Editing a minibinder against bacterial dTTP/UTP pyrophosphatase

A tyrosine lies on one helix of bacterial dTTP/UTP pyrophosphatase, with a glutamate one turn before it and an alanine one turn after. This helix and the nearby strands and loops form the site for a helical minibinder of 64 residues. All structures and outcomes here are computed predictions, plausible but untested by experiment.

Target sequence: MNLDKTIILASNSPRRKELLTNLGIPFEVRLKEVDESYSPELVKAEVAEYLAAHKATAYQEDLQPNEVLITADTIVCLDDKVLNKPYDHAEATRMLTHLSGRSHEVYTGVCLMSTEKSLVFHDVTTVHFRELSRDEIDYYINNYKPFDKAGSYGAQDWLGMVGIERIEGSYFNVMGLPVHRLYEELLSF

Starting binder: SQDDALLFIYARYFAGGRNDVSVRLARVLLKLARASPAVRRSRERRRFKRQLEAFLREAARRAR

Structure prediction before any mutation:
């Protein structure tokens, strides 16, 4: 892929870096601290899109004419509730117990921004968990420490392998980037 | 400010022709636009504010 632009990934997520690398896109990482709050009126895709756009605001003044910034935010929604990153073992246990045997939605919002243009979009994937035993939940949390992951899990690791029965939509969206949309949008950006 | 930068991002998103926003998001953005002094000084931002107002009026009409 030849974009004639310098791609800036505003994420420290190893999964997002891997996904962009596998697209064959050279990029630089640029990180800034960003407030992750959002209006309580927003739901589902609105939250993911807003957060991606809000992250991008921190970079506006530093962006050079030939740069394209990519920000992203991934959320897990059970019913209409956003499941954040758990801050301890007990919260992770509660989240995985609630996800057990049910379907939930994963939204990733993406913002593309240059000095001239902006684009905000999202993708959604439905993830179906089988019933998880308490022992499986405890094993996962103790050994994989999913405290940096929305909804207390990663689809790429052990729980995804043993617990996910079915996925409707892009698997890569669950990993953190809807790369099929991102690829198309970068070509036309 | 970050609020002004956010309005700029969405104003350009709308100008790019892919401007599918929810009513909830439009309300949040309009609240920010009404509170921003910078909107008065930017033709682009004033146009975006009017677009949000028109969108919300149409959404209210369809809900009746």
């Amino acid at each position: 892929m030849n974009l004639d632009k310098t791609i800036i990934l505003a994420s420290n997520s190893p999964r997002r870096k891997e996904l962009l690398t596998n697209l064959g896109i050279p990029f630089e990482v640029r990180l800034k601290e960003v407030d992750e709050s959002y209006s309580p009126e927003l739901v589902k895709a609105e939250v993911a899109e807003y957060l991606a756009a809000h992250k991008a605001t921190a970079y506006q003044e530093d962006l050079q004419p030939n740069e394209v910034l990519i920000t992203a935010d991934t959320i897990v929604c059970l019913d209409d509730k956003v499941l954040n990153k758990p801050y301890d073992h007990a919260e992770a246990t509660r989240m995985l117990t609630h996800l057990s045997g049910r379907s939930h939605e994963v939204y990733t919002g993406v913002c593309l921004m240059s000095t001239e243009k902006s684009l905000v979009f999202h993708d959604v994937t439905t993830v179906h968990f089988r019933e998880l035993s308490r022992d499986e939940i405890d094993y996962y949390i103790n050994n994989y420490k999913p405290f940096d992951k929305a909804g207390s899990y990663g689809a790429q690791d052990w729980l995804g392998m043993v617990g996910i029965e079915r996925i409707e939509g892009s698997y890569f969206n669950v990993m953190g980037l809807p790369v099929h949309r991102l690829y198309e949008e970068l070509l036309s950006f | 400010s970050q609020d002004d930068a956010l309005l700029f991002i969405y104003a350009r998103y709308f100008a790019g022709g892919r401007n599918d926003v929810s009513v909830r998001l439009a309300r949040v953005l309009l609240k920010l636009a009404r509170a921003s002094p910078a909107v008065r000084r930017s033709r682009e931002r004033r146009r975006f504010k009017r677009q949000l107002e028109a969108f919300l009026r149409e959404a209210a009409r369809r809900a009746r």

The first round makes two binder edits, Arg12→Tyr and Arg18→Ile. Arg12 hydrogen-bonds to the backbone of target Thr115 and Glu116, while Arg18 rests on target Leu119 and forms a salt bridge with Glu185. Predicted affinity falls sharply, and the variant has no reliable bound position. Losing the arginines' polar contacts may be responsible, but the edits cannot be separated.

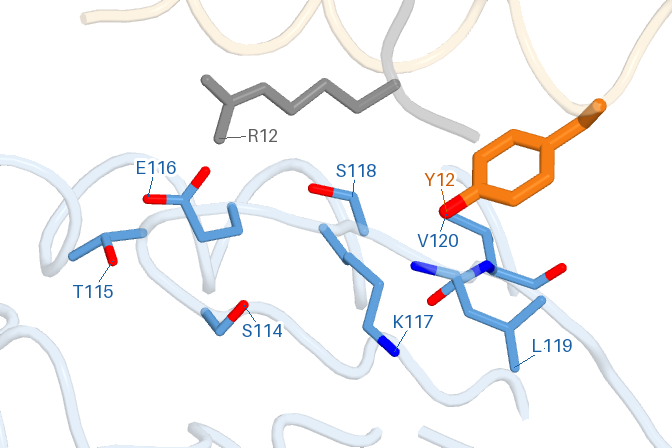
Arg12→Tyr, overlaid on the earlier pose near target Thr115 and Glu116, with the old side chain gray, the new one orange and target residues blue. Only one of the repeated predictions is pictured each time, with dashes for its possible hydrogen bonds; the text goes by what most predictions agree on, which may be fewer bonds.

Round two, again from the starting design, combines Leu6→Ser with Arg12→Gln. Leu6, on the binder's first helix, lies against target Tyr50, Ala53, His54 and Thr57. Predicted binding is much weaker, with no dependable placement. Serine is probably too small and polar to cover this patch, though the glutamine may contribute.

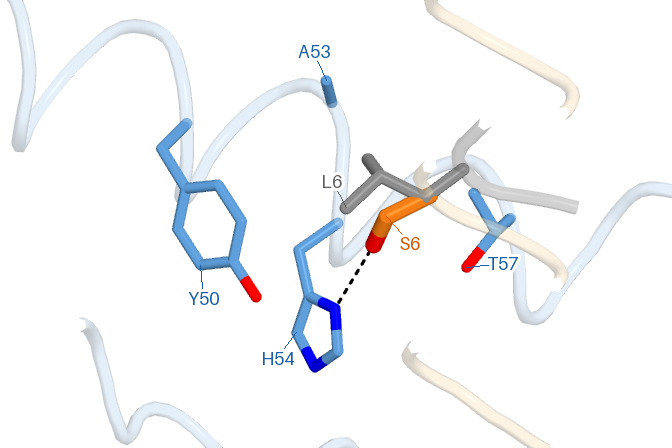
Leu6→Ser beside target Tyr50, Ala53, His54 and Thr57.

Round three tries Arg18→His alone, in the binder loop that reaches target Leu119 and Glu185. Predicted affinity falls steeply, and the complex becomes uncertain. Histidine is shorter and mostly uncharged, so it likely cannot maintain the salt bridge.

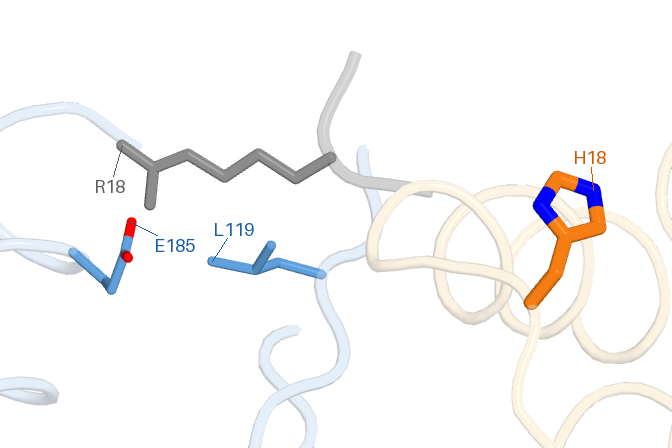
Arg18→His, overlaid on the earlier pose beside target Leu119 and Glu185.

In round four, Ala5→Leu and Leu6→Asn alter two binder residues that both touch target Thr57. The result is far weaker predicted binding and no settled pose. A polar replacement for Leu6 is again a suspect, although the added bulk at position 5 could also matter.

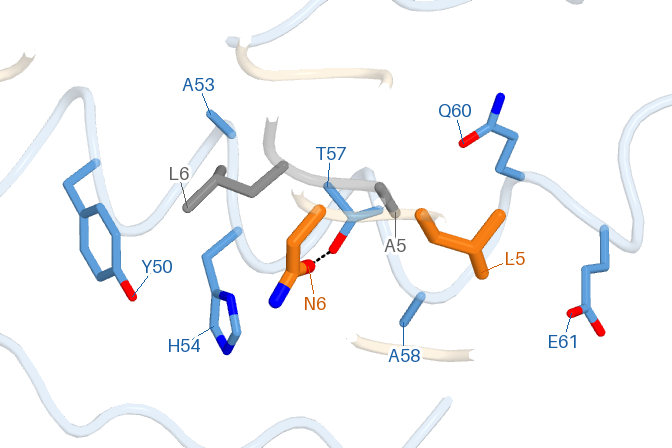
Ala5→Leu and Leu6→Asn near target Tyr50, His54, Thr57 and Gln60.

Round five brings Arg45→Leu and Ala54→Arg to the binder's fourth helix, where neither old residue steadily touches the target. Predicted affinity rises greatly, making this the best design so far. The new residues also lack steady contacts. Elsewhere, binder Gln2 meets target His54 and Thr57, while binder Phe8 and Arg12 loosen their hold. These shifts do not clearly explain the gain; one or both edits may help the binder's own fold.

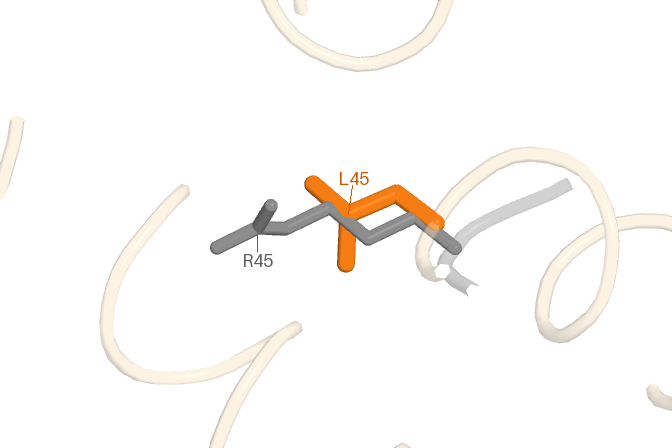
Arg45→Leu, with no target residue close enough to show.

On this new background, round six pairs Tyr10→Arg with Arg12→Gln. Tyr10 contacts target Ala53 and Val120, whereas Arg12 now only grazes the target. Predicted binding weakens greatly, leaving no trustworthy pose. A charge probably sits poorly against those two nonpolar side chains, though its effect is not isolated.

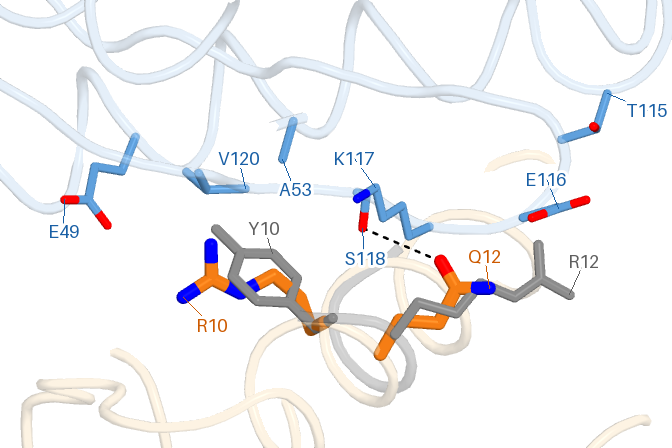
Tyr10→Arg and Arg12→Gln near target Ala53, Glu116 and Val120.

Round seven introduces Ala5→Asp and Tyr10→Asp, the first where the binder touches target Thr57, the second at target Ala53 and Val120. There is a large fall in predicted affinity, and no clear docking emerges. Burying carboxylates is costly, and nearby target Glu49 may add repulsion.

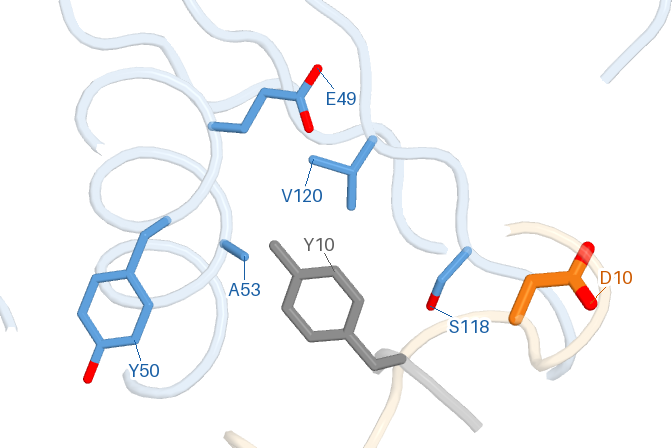
Tyr10→Asp, overlaid on the earlier pose near target Glu49, Ala53 and Val120.

Round eight makes Ser22→Asn and Arg24→Met. Both old residues engage target Glu46, the serine by a hydrogen bond and the arginine by a salt bridge. Predicted binding is much weaker, and the binder's placement is uncertain. Methionine cannot pair with the charge, and asparagine may not reproduce the serine's geometry.

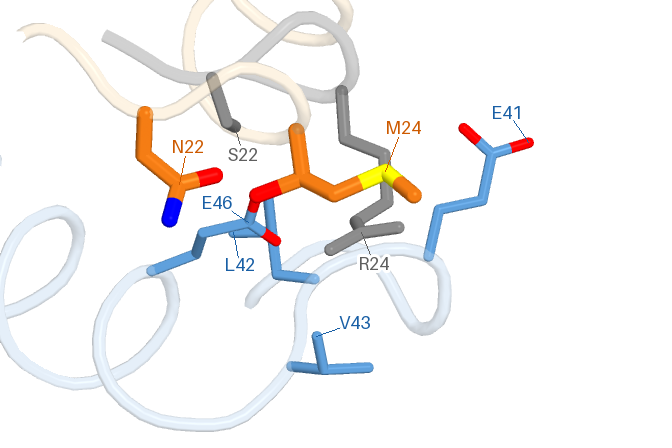
Ser22→Asn and Arg24→Met near target Val43 and Glu46.

Round nine tests Ile9→Ala alone. The isoleucine nestles among target Ala53, Ala56, Thr57 and Met113. Predicted affinity drops a long way. The binder adopts a different pose, in which Ala9 reaches only Thr57, suggesting that the larger hydrophobic side chain anchors the first helix.

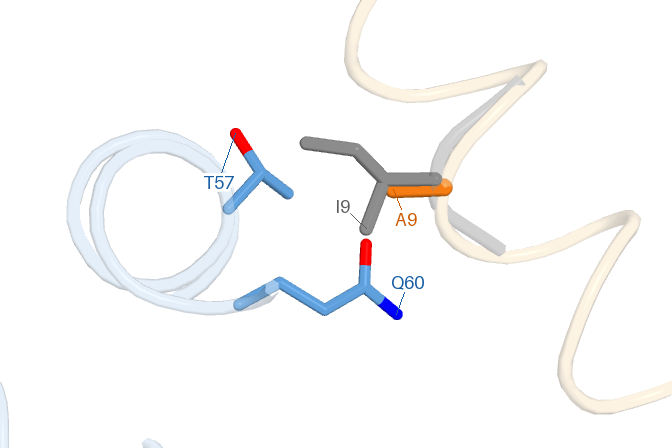
Ile9→Ala near target Thr57 and Gln60, with the old binder overlaid on the new pose.

Round ten places Ala35→Pro in a binder loop, at a position with no lasting target contact. Predicted binding is stronger, and the edit is kept. The proline makes no steady contact either, but binder Tyr13 regains a hydrogen bond to the backbone of target Val120, seen in the starting design. Proline restricts backbone motion and may help by stiffening the loop.

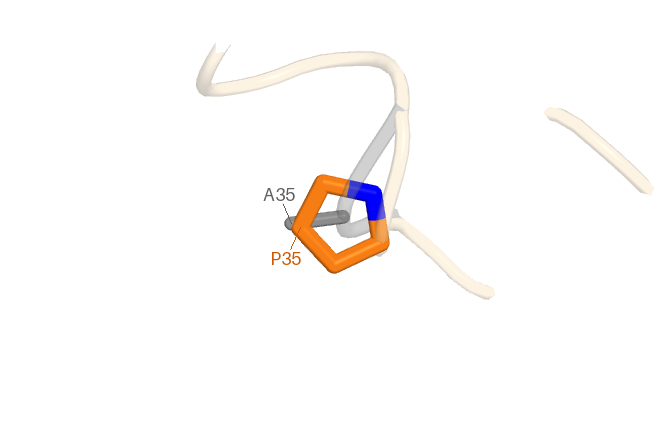
Ala35→Pro, with no target residue near enough to draw.

Round eleven tries Asn19→Lys at another binder loop position lacking a steady partner. Predicted affinity is essentially unchanged, so the edit is left behind. The lysine finds no partner either, which probably explains the indifference.

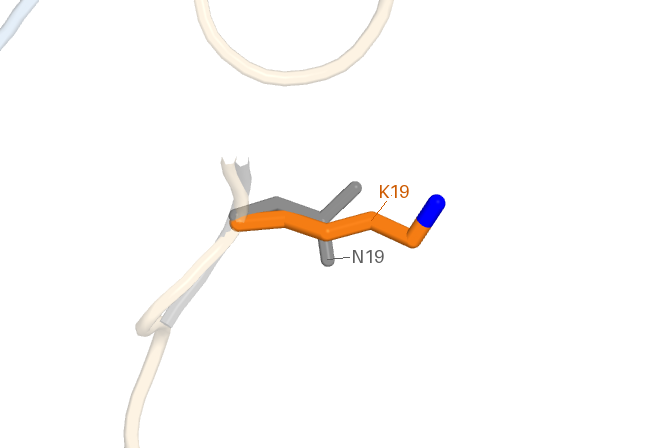
Asn19→Lys, with no target residue within drawing range.

Round twelve combines Phe8→Thr and Arg12→Tyr. Both old residues brush target Gln60, and Arg12 also skims target Thr115 through Ser118. Predicted affinity falls. Tyr12 settles against target Lys117, but Thr8 has no steady contact, and binder Val28 leaves target Ser39. The new contact apparently fails to offset what is lost.

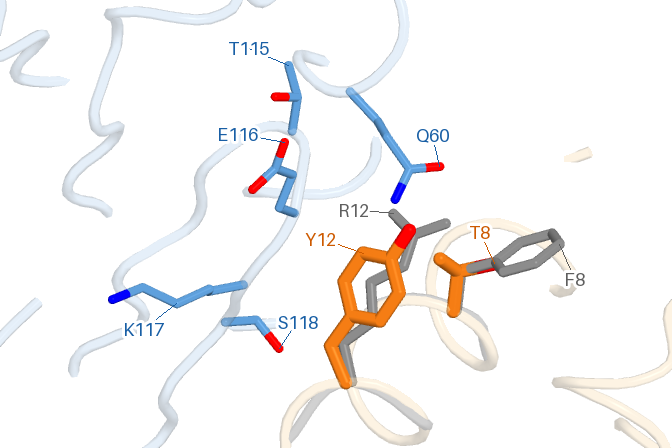
Phe8→Thr and Arg12→Tyr near target Gln60 and Lys117.

In round thirteen, Arg12→Ser accompanies Leu25→Phe, which replaces a second-helix residue resting on target Leu42. Predicted binding is far weaker. Phe25 reaches target Glu46 and Tyr50 as well as Leu42, and Ser12 only grazes target Ser118. Binder Ile9, however, loses target Ala56 and Thr57. The larger ring may gain its contacts by levering the first helix away, though the serine could share the blame.

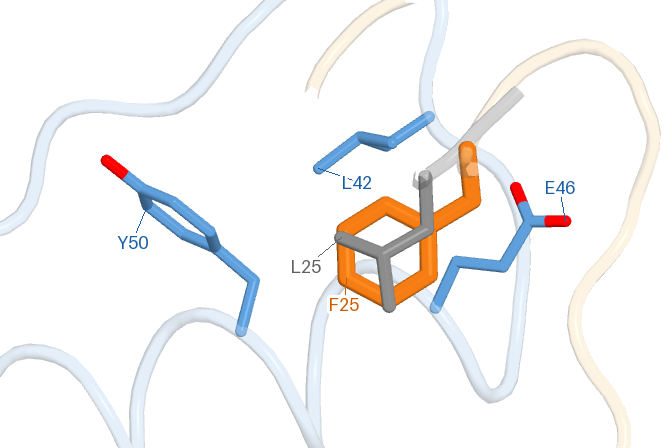
Leu25→Phe beside target Leu42, Glu46 and Tyr50.

Round fourteen makes Ala5→Val and Tyr13→Ser. Ala5 touches target Thr57, while Tyr13 lies along target Ser118, Leu119 and Val120, hydrogen-bonding to the Val120 backbone. Predicted affinity rises, and both edits are carried forward. Val5 spans Thr57 and Gln60 of the target. Ser13 retains a bond to Val120 and adds a backbone-to-backbone hydrogen bond with Ser118. Binder Ile9 now also leans on Ser118, and binder Tyr10 on target Tyr50. The small serine may let the helix approach the strand while valine fills spare room, but neither is tested alone.

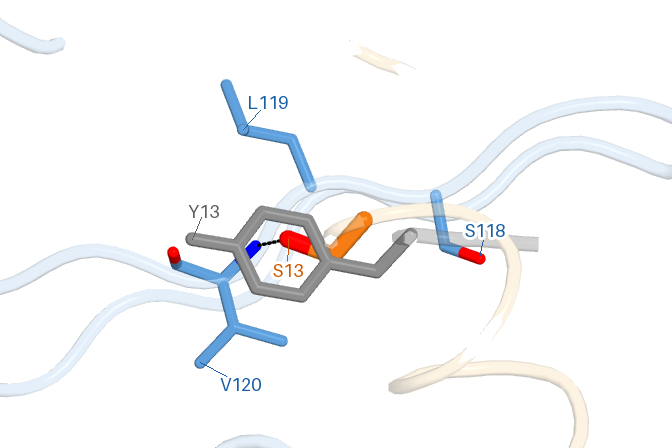
Tyr13→Ser beside target Ser118, Leu119 and Val120.

Round fifteen applies Ile9→Ser and Tyr10→Phe to the best design so far. Ile9 contacts target Ala53, Ala56, Thr57, Met113 and Ser118, and Tyr10 contacts target Tyr50 and Ala53. Predicted affinity falls heavily, with no convincing pose. Round nine points to the lost isoleucine as the likelier cause, although the tyrosine's hydroxyl may matter too.

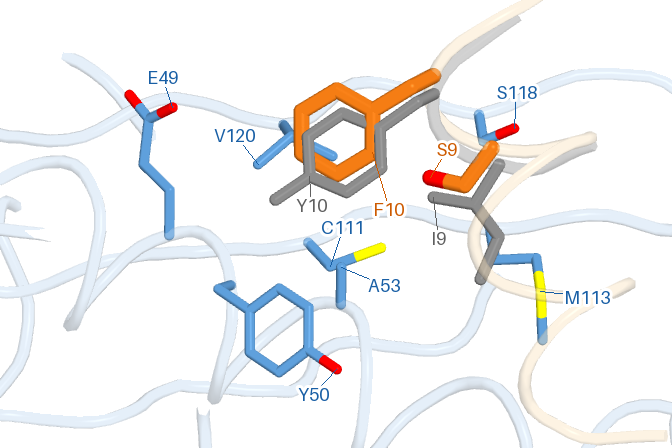
Ile9→Ser and Tyr10→Phe, overlaid on the earlier pose near target Tyr50, Ala53 and Met113.

The best design overall comes from round fourteen and carries Ala5→Val, Tyr13→Ser, Ala35→Pro, Arg45→Leu and Ala54→Arg. Its interface is confidently modelled, and its predicted binding is far stronger than at the start.

Final binder: SQDDVLLFIYARSFAGGRNDVSVRLARVLLKLARPSPAVRRSRELRRFKRQLERFLREAARRAR

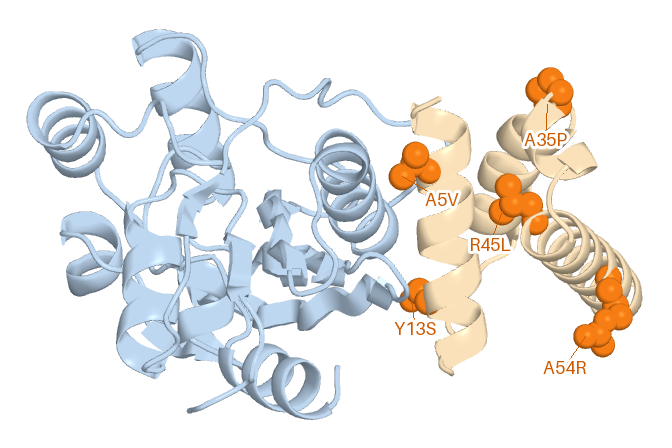
The final complex, with the target pale blue, the binder pale orange and side chains that differ from the start as orange spheres.

For this target, the predictions favor a largely hydrophobic face on the binder's first helix, with Ile9 at its center and Val5, Leu6 and Tyr10 around it, covering the target helix from Tyr50 to Gln60. They favor a small serine at binder position 13, at least alongside Val5, hydrogen-bonded to the target strand. Polar contacts complete the interface: binder Ser22 and Arg24 meet target Glu46, and binder Lys31 pairs with target Glu41, beside the nonpolar contact of binder Val28 with target Leu42.

The predictions also favor keeping binder Arg18, although it is not among the final contacts, along with Pro35 and the Leu45 and Arg54 pair away from the interface. They argue most directly against shrinking Ile9. On the weaker evidence of paired edits, they also discourage polar residues at binder position 6, charges at 5 or 10, loss of the positive charge at 24 and extra bulk at 25.